# Mutating an antibody against a Chryseobacterium PPC domain protein

The starting design is an antibody Fv set against a PPC domain-containing DNA-binding protein from an unclassified Chryseobacterium. All structures and effects on binding here are computed estimates, and none has been measured.

Target, possibly a single domain: MNLQFFTGNLWYAQKIENTYIVSVNEEENILRGLSDFLKTQEIKSGKISGIGYLSEVVIRYFDPASQKQVDHILNGLVELSEISGNISEINGKPMLYLRINLNIDGYTTLTGQLLDAKVCGKAEFFVHPPEGSIINFKNKILNVNMNNWSCS

Starting design: VH: QVQLQQSGAELAKPGASVNLSCKASGYTDTDSPVHWVKQRPGQGLEWIGYINDEFGFTSYNQQFKDKATLTADKSSSTAYMQLSRLTYEDSSVYYCARDKGKKGSPYGYMDVWGTGTTVTVSS VL: DVLMTQIPLSLPVSLGDQASISCRSSQNFTYSNQKIRVEWYLQKPGQSPKLLIYKVSNRFSGVPDRFSGSGSGTDFTLKISRVEAEDLGVYYCFQKNYLPLTFGSGTKLEIK

Co-folded model of the target and the binder:
Amino acid sequence: MNLQFFTGNLWYAQKIENTYIVSVNEEENILRGLSDFLKTQEIKSGKISGIGYLSEVVIRYFDPASQKQVDHILNGLVELSEISGNISEINGKPMLYLRINLNIDGYTTLTGQLLDAKVCGKAEFFVHPPEGSIINFKNKILNVNMNNWSCS
Amino acid sequence: QVQLQQSGAELAKPGASVNLSCKASGYTDTDSPVHWVKQRPGQGLEWIGYINDEFGFTSYNQQFKDKATLTADKSSSTAYMQLSRLTYEDSSVYYCARDKGKKGSPYGYMDVWGTGTTVTVSS
Amino acid sequence: DVLMTQIPLSLPVSLGDQASISCRSSQNFTYSNQKIRVEWYLQKPGQSPKLLIYKVSNRFSGVPDRFSGSGSGTDFTLKISRVEAEDLGVYYCFQKNYLPLTFGSGTKLEIK
């Protein structure tokens, strides 16, 4: 069993085989923590998933009522029931595209793109870099403008 | 002490575009978001939007989404706002303001403001 | 969009008076475990706005203790216990609970 431990200023991690389990420190910024981890471990592509608790969340989602993408702020404790996304490289730096499911009030779920958030209590992530070369990995990141869609 | 230096006054014709800048100087946290605020002569304050260059996103007041474009250059500690398709109603003072949060917070409060840039649209 | 209605629009005072400025939001900011982010700014003539109060009641560094903020739900108040000449100008409330962020209409504090 290959078990390795790593520590940064904003996070700590363990590596088991080819998977990292990363904990972003309490009260730290999730994107800053994950980005610092990726930079420190020289990870420029891969998959990421996670769960935990957040506060001070900025999320972007499509609002069917207004037919527009809207940004929303949550100023209190929320449960992150799922976060998932891809790591790509832009201008030689790792970039994160993350989608989240947030539990609000037990029965209300808000789903969208994570723009920013702060850890509240505990947030843990699985980071899986690819085993081989992935040419054009960034082409697998879906980024769509939903404002012109006519679905009903 | 952090200061925000805004570009000088602009005189433009209807239909033109102008580019405003907001440069941070002094000891600063370069990862802080920058807000932009409009104030018409003798009127109140209107929030235009903000840019978080660290994570590469902008959020706009929908009222300004087709009017203003926010960008930033981290290497020069400068935030920019382009105003397009100017009309007489765009004649205003435009402020930038730094959003200073506490440890880890994505947003906080606007503790430092620029001195403002006056834009005058006339024929 | 959240409308922040300030009352009064103009508040004439004598130096040394107590002043009270009201700000009412069109949305209730209390939502489950949400924290309220209402701020107060002072803009003196010819100057940029300056932060006075954040998170409803916290004085920003360097703000005199004669300034106090309070409120909950939809109603927020800024009080000045003894108005001084340096306090004259236009006061704005500002909400950061809902995007887009919105300012109140302003209250001009001026000499009688």

Antibody residues carry H: or L: for the heavy or light chain and are numbered sequentially along each; target residues have no prefix.

CDR-H2 lies against Leu31, Arg32, Leu115 and Asp116, while CDR-H3 reaches from Glu28 across Glu56 and Val58 to Ile73. The light chain covers the stretch from Asp71 to Gly76. Each round mutates the template, the best design so far, and is compared with it.

## Round 1: H:S59Y, H:K103Y and L:R37Y

H:Ser59 hydrogen-bonds to Asp71, while H:Lys103 and L:Arg37 form salt bridges with Glu28 and Glu56. Can tyrosines take over all three jobs?

Result: The calculation strongly disfavors the set. H:Tyr59 keeps the hydrogen bond, but both salt bridges vanish, H:Tyr103 packs against Arg32 and the pose shifts. Removing positive charges from an acidic surface is a plausible cause.

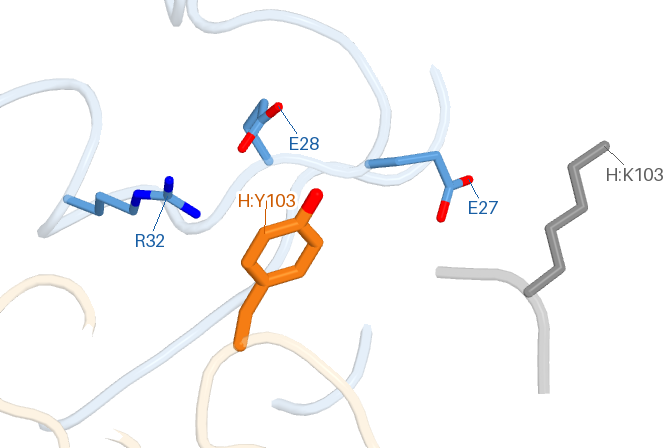
H:K103Y near Glu27, Glu28 and Arg32, with the old binder laid onto the new pose, the old side chain gray, the new one orange and target residues blue. Each close-up shows one of several predicted models, with close polar atoms joined by dashes; the text follows the consensus of the predictions, so the two can differ.

## Round 2: H:F57Y

H:Phe57 rests against Leu115. What does adding a hydroxyl do?

Result: The mutation is favored and enters the template. H:Tyr57 still touches Leu115, and now also packs against Asp116 and hydrogen-bonds to it. The likely benefit is a polar contact gained without sacrificing the ring.

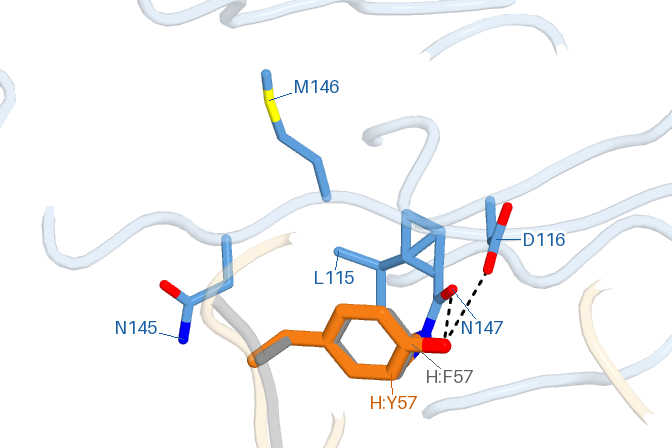
H:F57Y beside Leu115, Asp116 and Asn147.

## Round 3: L:K96I

L:Lys96, in CDR-L3, only grazes Ile73 and Asn75. Does a branched hydrophobic residue suit this spot?

Result: Isoleucine is disfavored. It makes a backbone hydrogen bond to Asn75, but L:Gln34 stops packing on that residue and H:Lys103 loses Glu27. These losses may outweigh the gain.

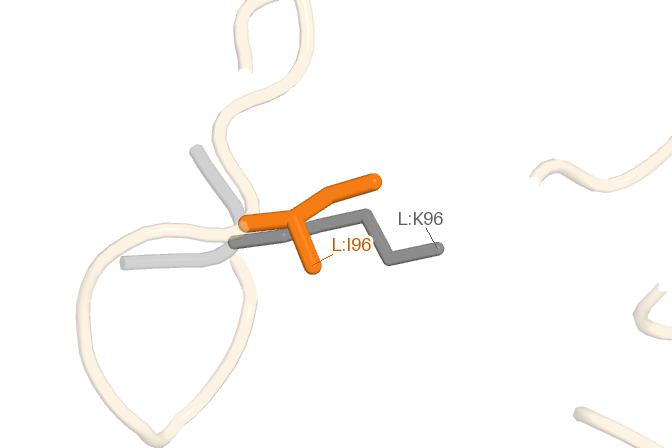
L:K96I, with no target residue close enough to be drawn.

## Round 4: H:Y107K, L:N33E and L:Y98L

H:Tyr107 covers Val58 and Ile73, L:Asn33 brushes Gly76, and L:Tyr98 leans on His72. What happens with two new charges and a leucine?

Result: The calculation heavily disfavors this variant and cannot place it reliably on the target. Lysine on a hydrophobic patch is one suspect, though the three effects cannot be separated.

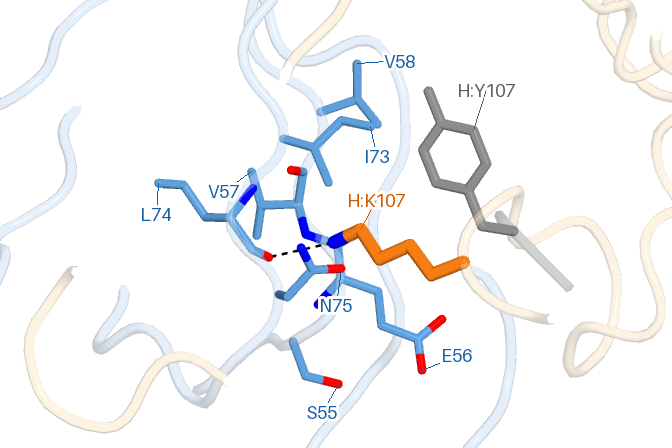
H:Y107K among Glu56, Val58, Ile73 and Asn75.

## Round 5: L:Y98R

Can arginine stand in for the ring of L:Tyr98, which lies against His72?

Result: The calculation has no real preference, so tyrosine stays. L:Arg98 hardly reaches His72, suggesting that this contact contributes little.

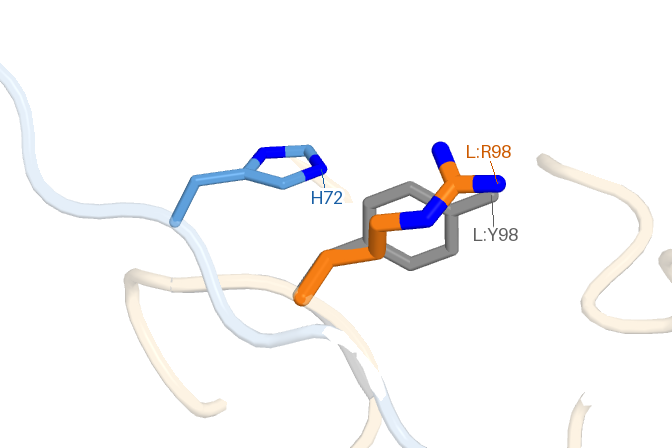
L:Y98R next to His72.

## Round 6: H:Y57W and L:L101Y

H:Tyr57 touches Leu115 and bonds to Asp116, whereas L:Leu101 just skims Ile73. How do larger side chains fare at both sites?

Result: The pair is strongly disfavored, and no dependable binding arrangement emerges. Tryptophan lacks the tyrosine hydroxyl, and either substitution could crowd the interface.

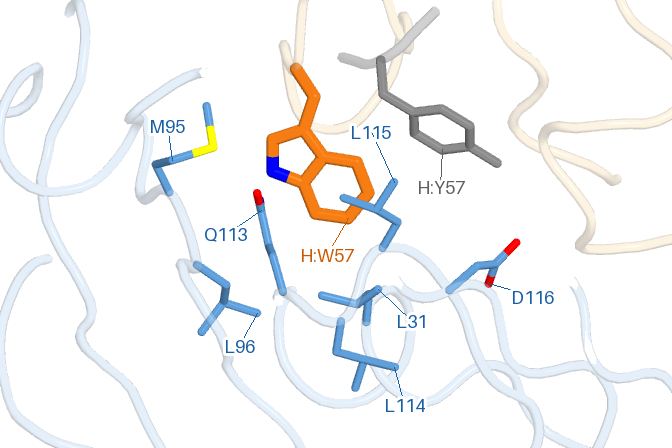
H:Y57W near Leu31, Leu115 and Asp116.

## Round 7: H:Y57H and L:L99Q

H:Tyr57 engages Leu115 and Asp116, and L:Leu99 sits against Asp71 and Ile73. What do histidine and glutamine offer instead?

Result: Together they are disfavored by a wide margin. H:His57 packs on Leu115 and bonds to its backbone, but both it and H:Phe55 lose Asp116. L:Gln99 keeps leucine's neighbors. The lost Asp116 contacts may matter, as may placing an amide against Ile73.

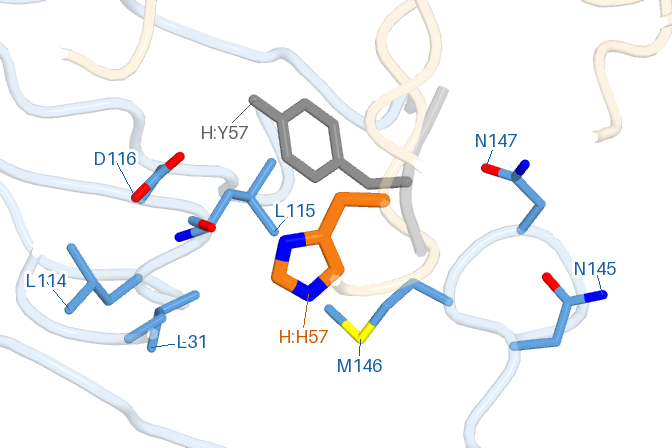
H:Y57H beside Leu31, Leu115 and Asp116.

## Round 8: H:G104Y and L:Q34F

H:Gly104 bonds to Asn29 through its backbone. L:Gln34 packs on Leu74 and Asn75 and bonds to the latter's backbone. How does the interface respond to aromatic rings here?

Result: The calculation strongly disfavors them and finds no trustworthy pose. Glycine may allow a close approach that tyrosine obstructs, but this round cannot divide the blame.

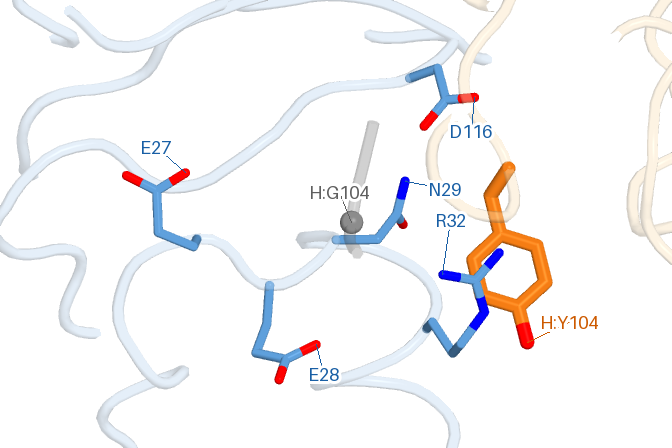
H:G104Y near Glu28, Asn29 and Arg32, with the variant laid onto the earlier design's pose.

## Round 9: H:P106Y

H:Pro106 nestles against Glu56, Asp116 and Ala117. What does tyrosine do in its place?

Result: It is sharply disfavored. H:Tyr106 reaches Val58 but gives up all of proline's contacts, and the backbone bond between L:Lys35 and Asn75 breaks. The ring is probably too large for this site.

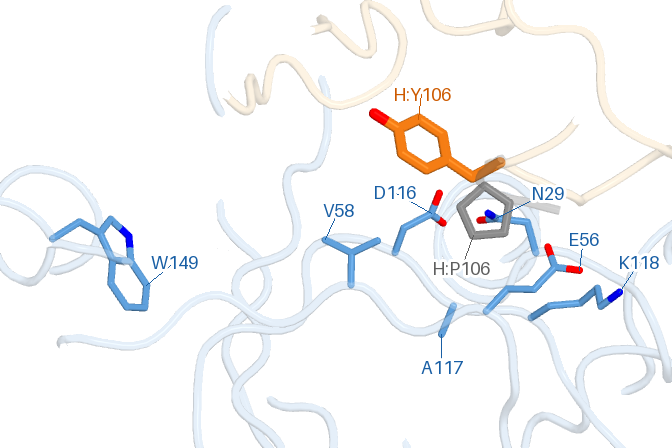
H:P106Y among Glu56, Val58, Asp116 and Ala117.

## Round 10: H:G104E

Can H:Gly104, with its backbone bond to Asn29, give way to glutamate?

Result: This single mutation is heavily disfavored, leaving the complex without a reliable pose. Any side chain may be awkward here, and a negative one could also be repelled by Glu27, Glu28 and Glu56.

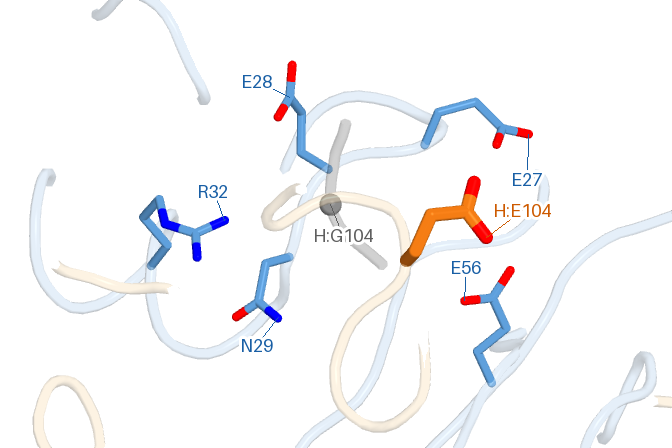
H:G104E near Glu27, Glu28, Asn29 and Glu56, with the variant laid onto the earlier design's pose.

## Round 11: H:P33N and H:P106V

H:Pro33 has no lasting contact with the target, while H:Pro106 touches Glu56, Asp116 and Ala117. What follows from replacing both prolines?

Result: The calculation favors the pair, and both are carried forward. H:Val106 keeps proline's contacts and adds a backbone hydrogen bond to Glu56, plausibly because valine has the amide hydrogen that proline lacks. H:Asn33 makes no steady contact, but nearby H:Asp31 takes over from H:Glu54 in a salt bridge with Arg32. Either mutation could be responsible.

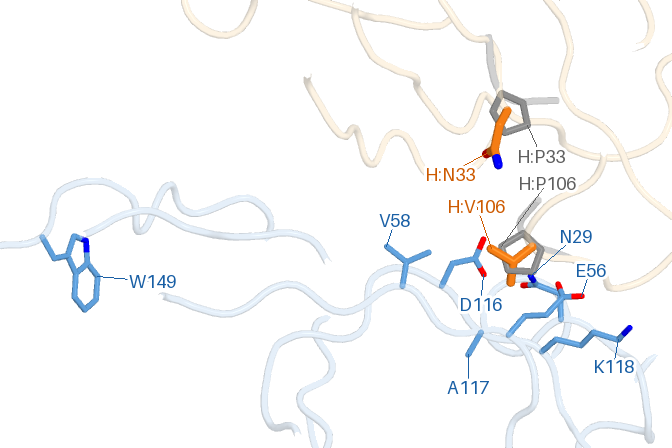
H:P106V and H:P33N, with Glu56, Val58, Asp116 and Ala117.

## Round 12: H:Y107L, L:N33G and L:K96I

H:Tyr107 lies on Val58 and Ile73. L:Asn33 lightly touches the loop around Gly76, and L:Lys96 grazes Ile73 and Asn75. How do leucine, glycine and isoleucine work together?

Result: The combination is favored and becomes the template. H:Leu107 holds Ile73, H:Val106 picks up Val58, and L:Ile96 makes a backbone bond to Asn75. L:Gly33 remains marginal, and L:Arg37 trades its polar bonds to Glu56 and Asn75 for packing on Asn75. The smaller leucine may let neighbors settle closer. L:K96I was disfavored alone in round 3, so its effect may depend on context, or the other mutations may outweigh it.

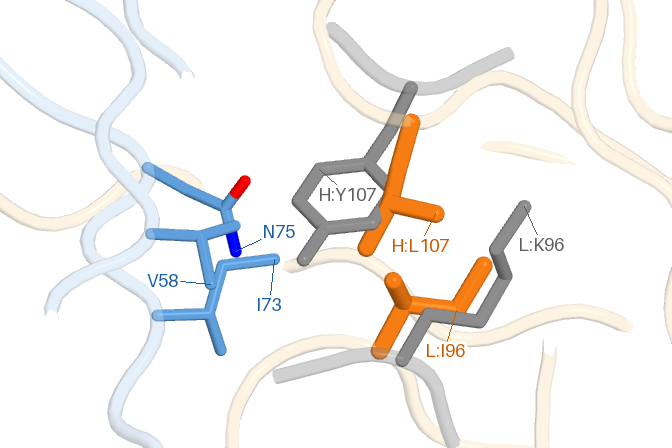
H:Y107L and L:K96I, with Val58, Ile73 and Asn75.

## Round 13: H:D31F, H:G104M and H:S105G

H:Asp31 pairs with Arg32, H:Gly104 bonds to Asn29, and H:Ser105 sits loosely near Asn29, Glu56 and Lys118. What comes of two hydrophobic residues and a relocated glycine?

Result: The trio is disfavored. H:Phe31 scarcely meets Arg32, H:Met104 loses the Asn29 bond, and H:Gly105 stays peripheral. Giving up both the salt bridge and the backbone bond probably explains the decline.

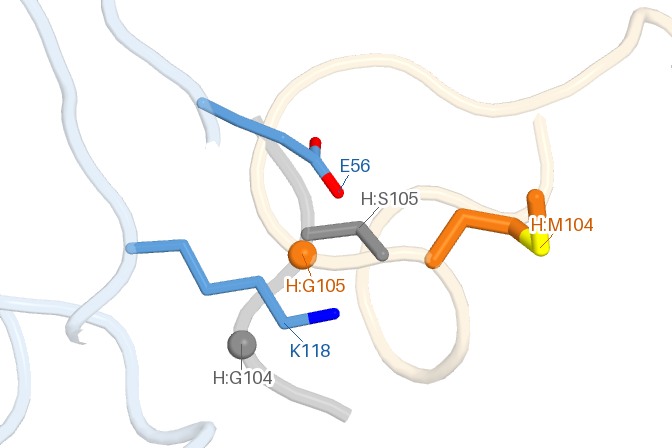
H:G104M and H:S105G near Glu56 and Lys118, with the old binder laid onto the new pose.

## Round 14: H:V106A, L:Y31P and L:Q34A

H:Val106 contacts Glu56, Val58, Asp116 and Ala117, and L:Gln34 holds Leu74 and Asn75. L:Tyr31 has no regular partner. What is the effect of shrinking all three?

Result: The calculation disfavors the smaller set. H:Ala106 retains only Asp116, L:Ala34 only packs on Asn75, and L:Pro31 makes no steady contact. New polar bonds to Glu56 elsewhere apparently do not make up for the thinner packing.

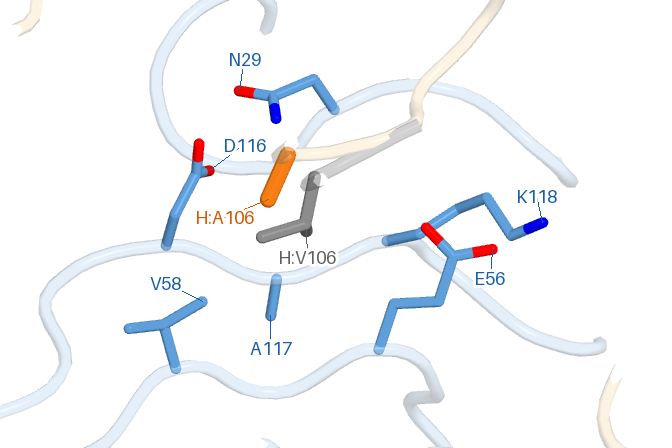
H:V106A among Glu56, Val58, Asp116 and Ala117.

## Round 15: H:L107V

H:Leu107 rests on Ile73. Does one carbon fewer matter?

Result: Valine is neither favored nor disfavored, and leucine remains. H:Val107 also packs on Ile73, so either aliphatic side chain seems sufficient.

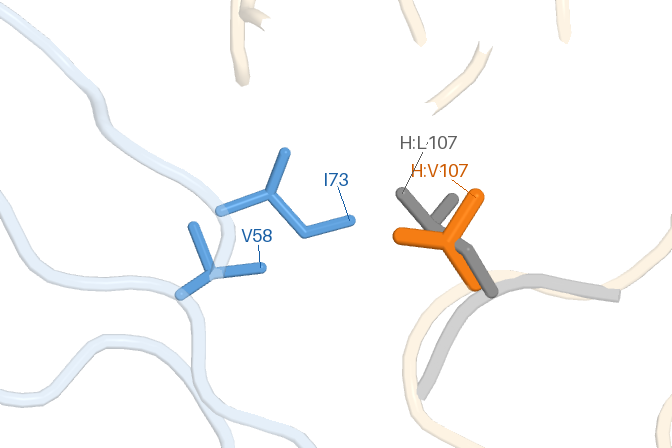
H:L107V beside Val58 and Ile73.

## Round 16: L:S32L and L:Q34F

L:Ser32 brushes Ile104 and Asp105, while L:Gln34 packs on Leu74 and bonds to the Asn75 backbone. What does a more hydrophobic CDR-L1 bring?

Result: The calculation rates it about level with the template, which is kept. L:Leu32 packs against Ile104 and Asp105, and L:Phe34 spreads over Leu74, Asn75, Gly76 and Val78. Extra packing may just offset the lost hydrogen bond. Phenylalanine's tolerance here also points toward H:G104Y as the trouble in round 8, although the template has since changed.

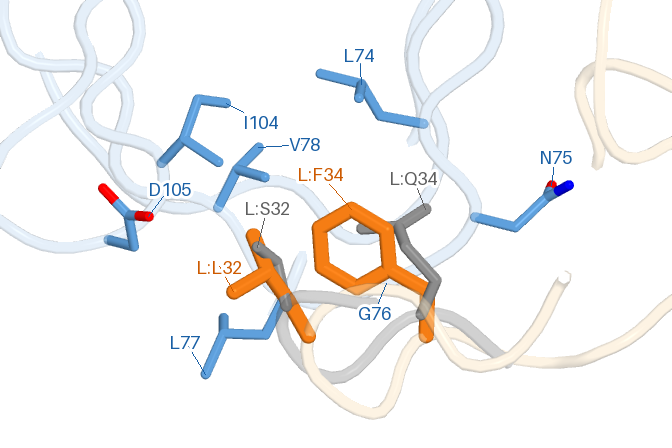
L:Q34F and L:S32L near Leu74, Asn75, Val78, Ile104 and Asp105.

## Round 17: H:V106N and L:Q34S

H:Val106 sits between Glu56, Val58, Asp116 and Ala117, and L:Gln34 lies along Leu74 and Asn75. Can small polar residues serve at both positions?

Result: They are strongly disfavored. H:Asn106 only grazes Glu56, L:Ser34 hardly touches the Asn75 loop, and L:Lys35 loses its backbone bond to Asn75. Loosening two contact regions at once is the likely cost.

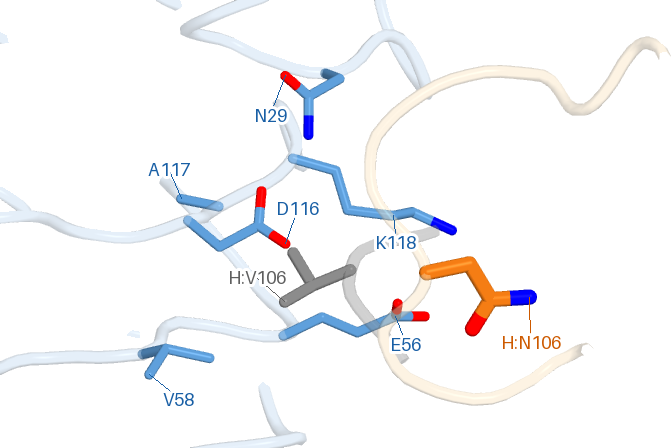
H:V106N among Glu56, Val58, Asp116 and Ala117.

## The best design and what this target wants

The round 12 template is the overall best, carrying H:P33N, H:F57Y, H:P106V, H:Y107L, L:N33G and L:K96I. The calculation favors it greatly over the start and models its interface with confidence.

Final design: VH: QVQLQQSGAELAKPGASVNLSCKASGYTDTDSNVHWVKQRPGQGLEWIGYINDEFGYTSYNQQFKDKATLTADKSSSTAYMQLSRLTYEDSSVYYCARDKGKKGSVLGYMDVWGTGTTVTVSS VL: DVLMTQIPLSLPVSLGDQASISCRSSQNFTYSGQKIRVEWYLQKPGQSPKLLIYKVSNRFSGVPDRFSGSGSGTDFTLKISRVEAEDLGVYYCFQINYLPLTFGSGTKLEIK

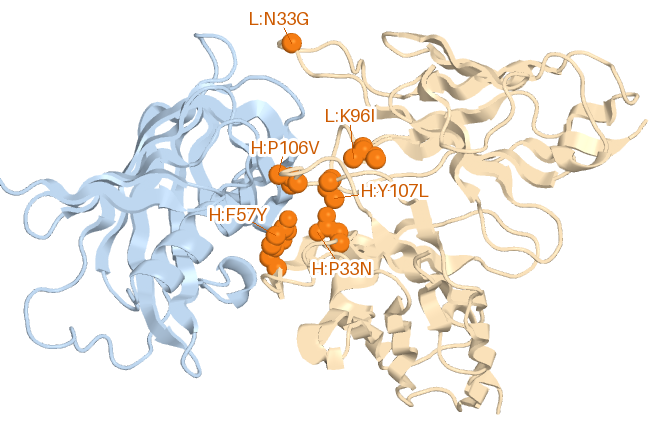
The whole final complex, with the target pale blue, the binder pale orange and side chains that differ from the start as orange spheres.

The predictions favor tyrosine at H:57, where it packs on Leu31 and Leu115 and bonds to Asp116, with H:Phe55 alongside on Leu31 and Arg32. In CDR-H3 they favor glycine at H:104 for the backbone bond to Asn29, a compact hydrophobic residue such as valine at H:106, and leucine or valine at H:107 against Ile73.

The favored design also pairs opposite charges, H:Asp31 with Arg32 and H:Lys103 with Glu28, although neither was tested alone. Its light chain surrounds Asn75 with L:Gln34, L:Lys35, L:Arg37 and L:Ile96, and sets L:Leu99 on Ile73. Position L:34 appears to need enough size to reach Leu74, while L:98 accepts tyrosine or arginine.

The clearest things to avoid, by these predictions, are glutamate at H:104 and tyrosine at H:106. Combined mutations also caution against other side chains at H:104, alanine or asparagine at H:106, lysine at H:107, and tryptophan or histidine at H:57.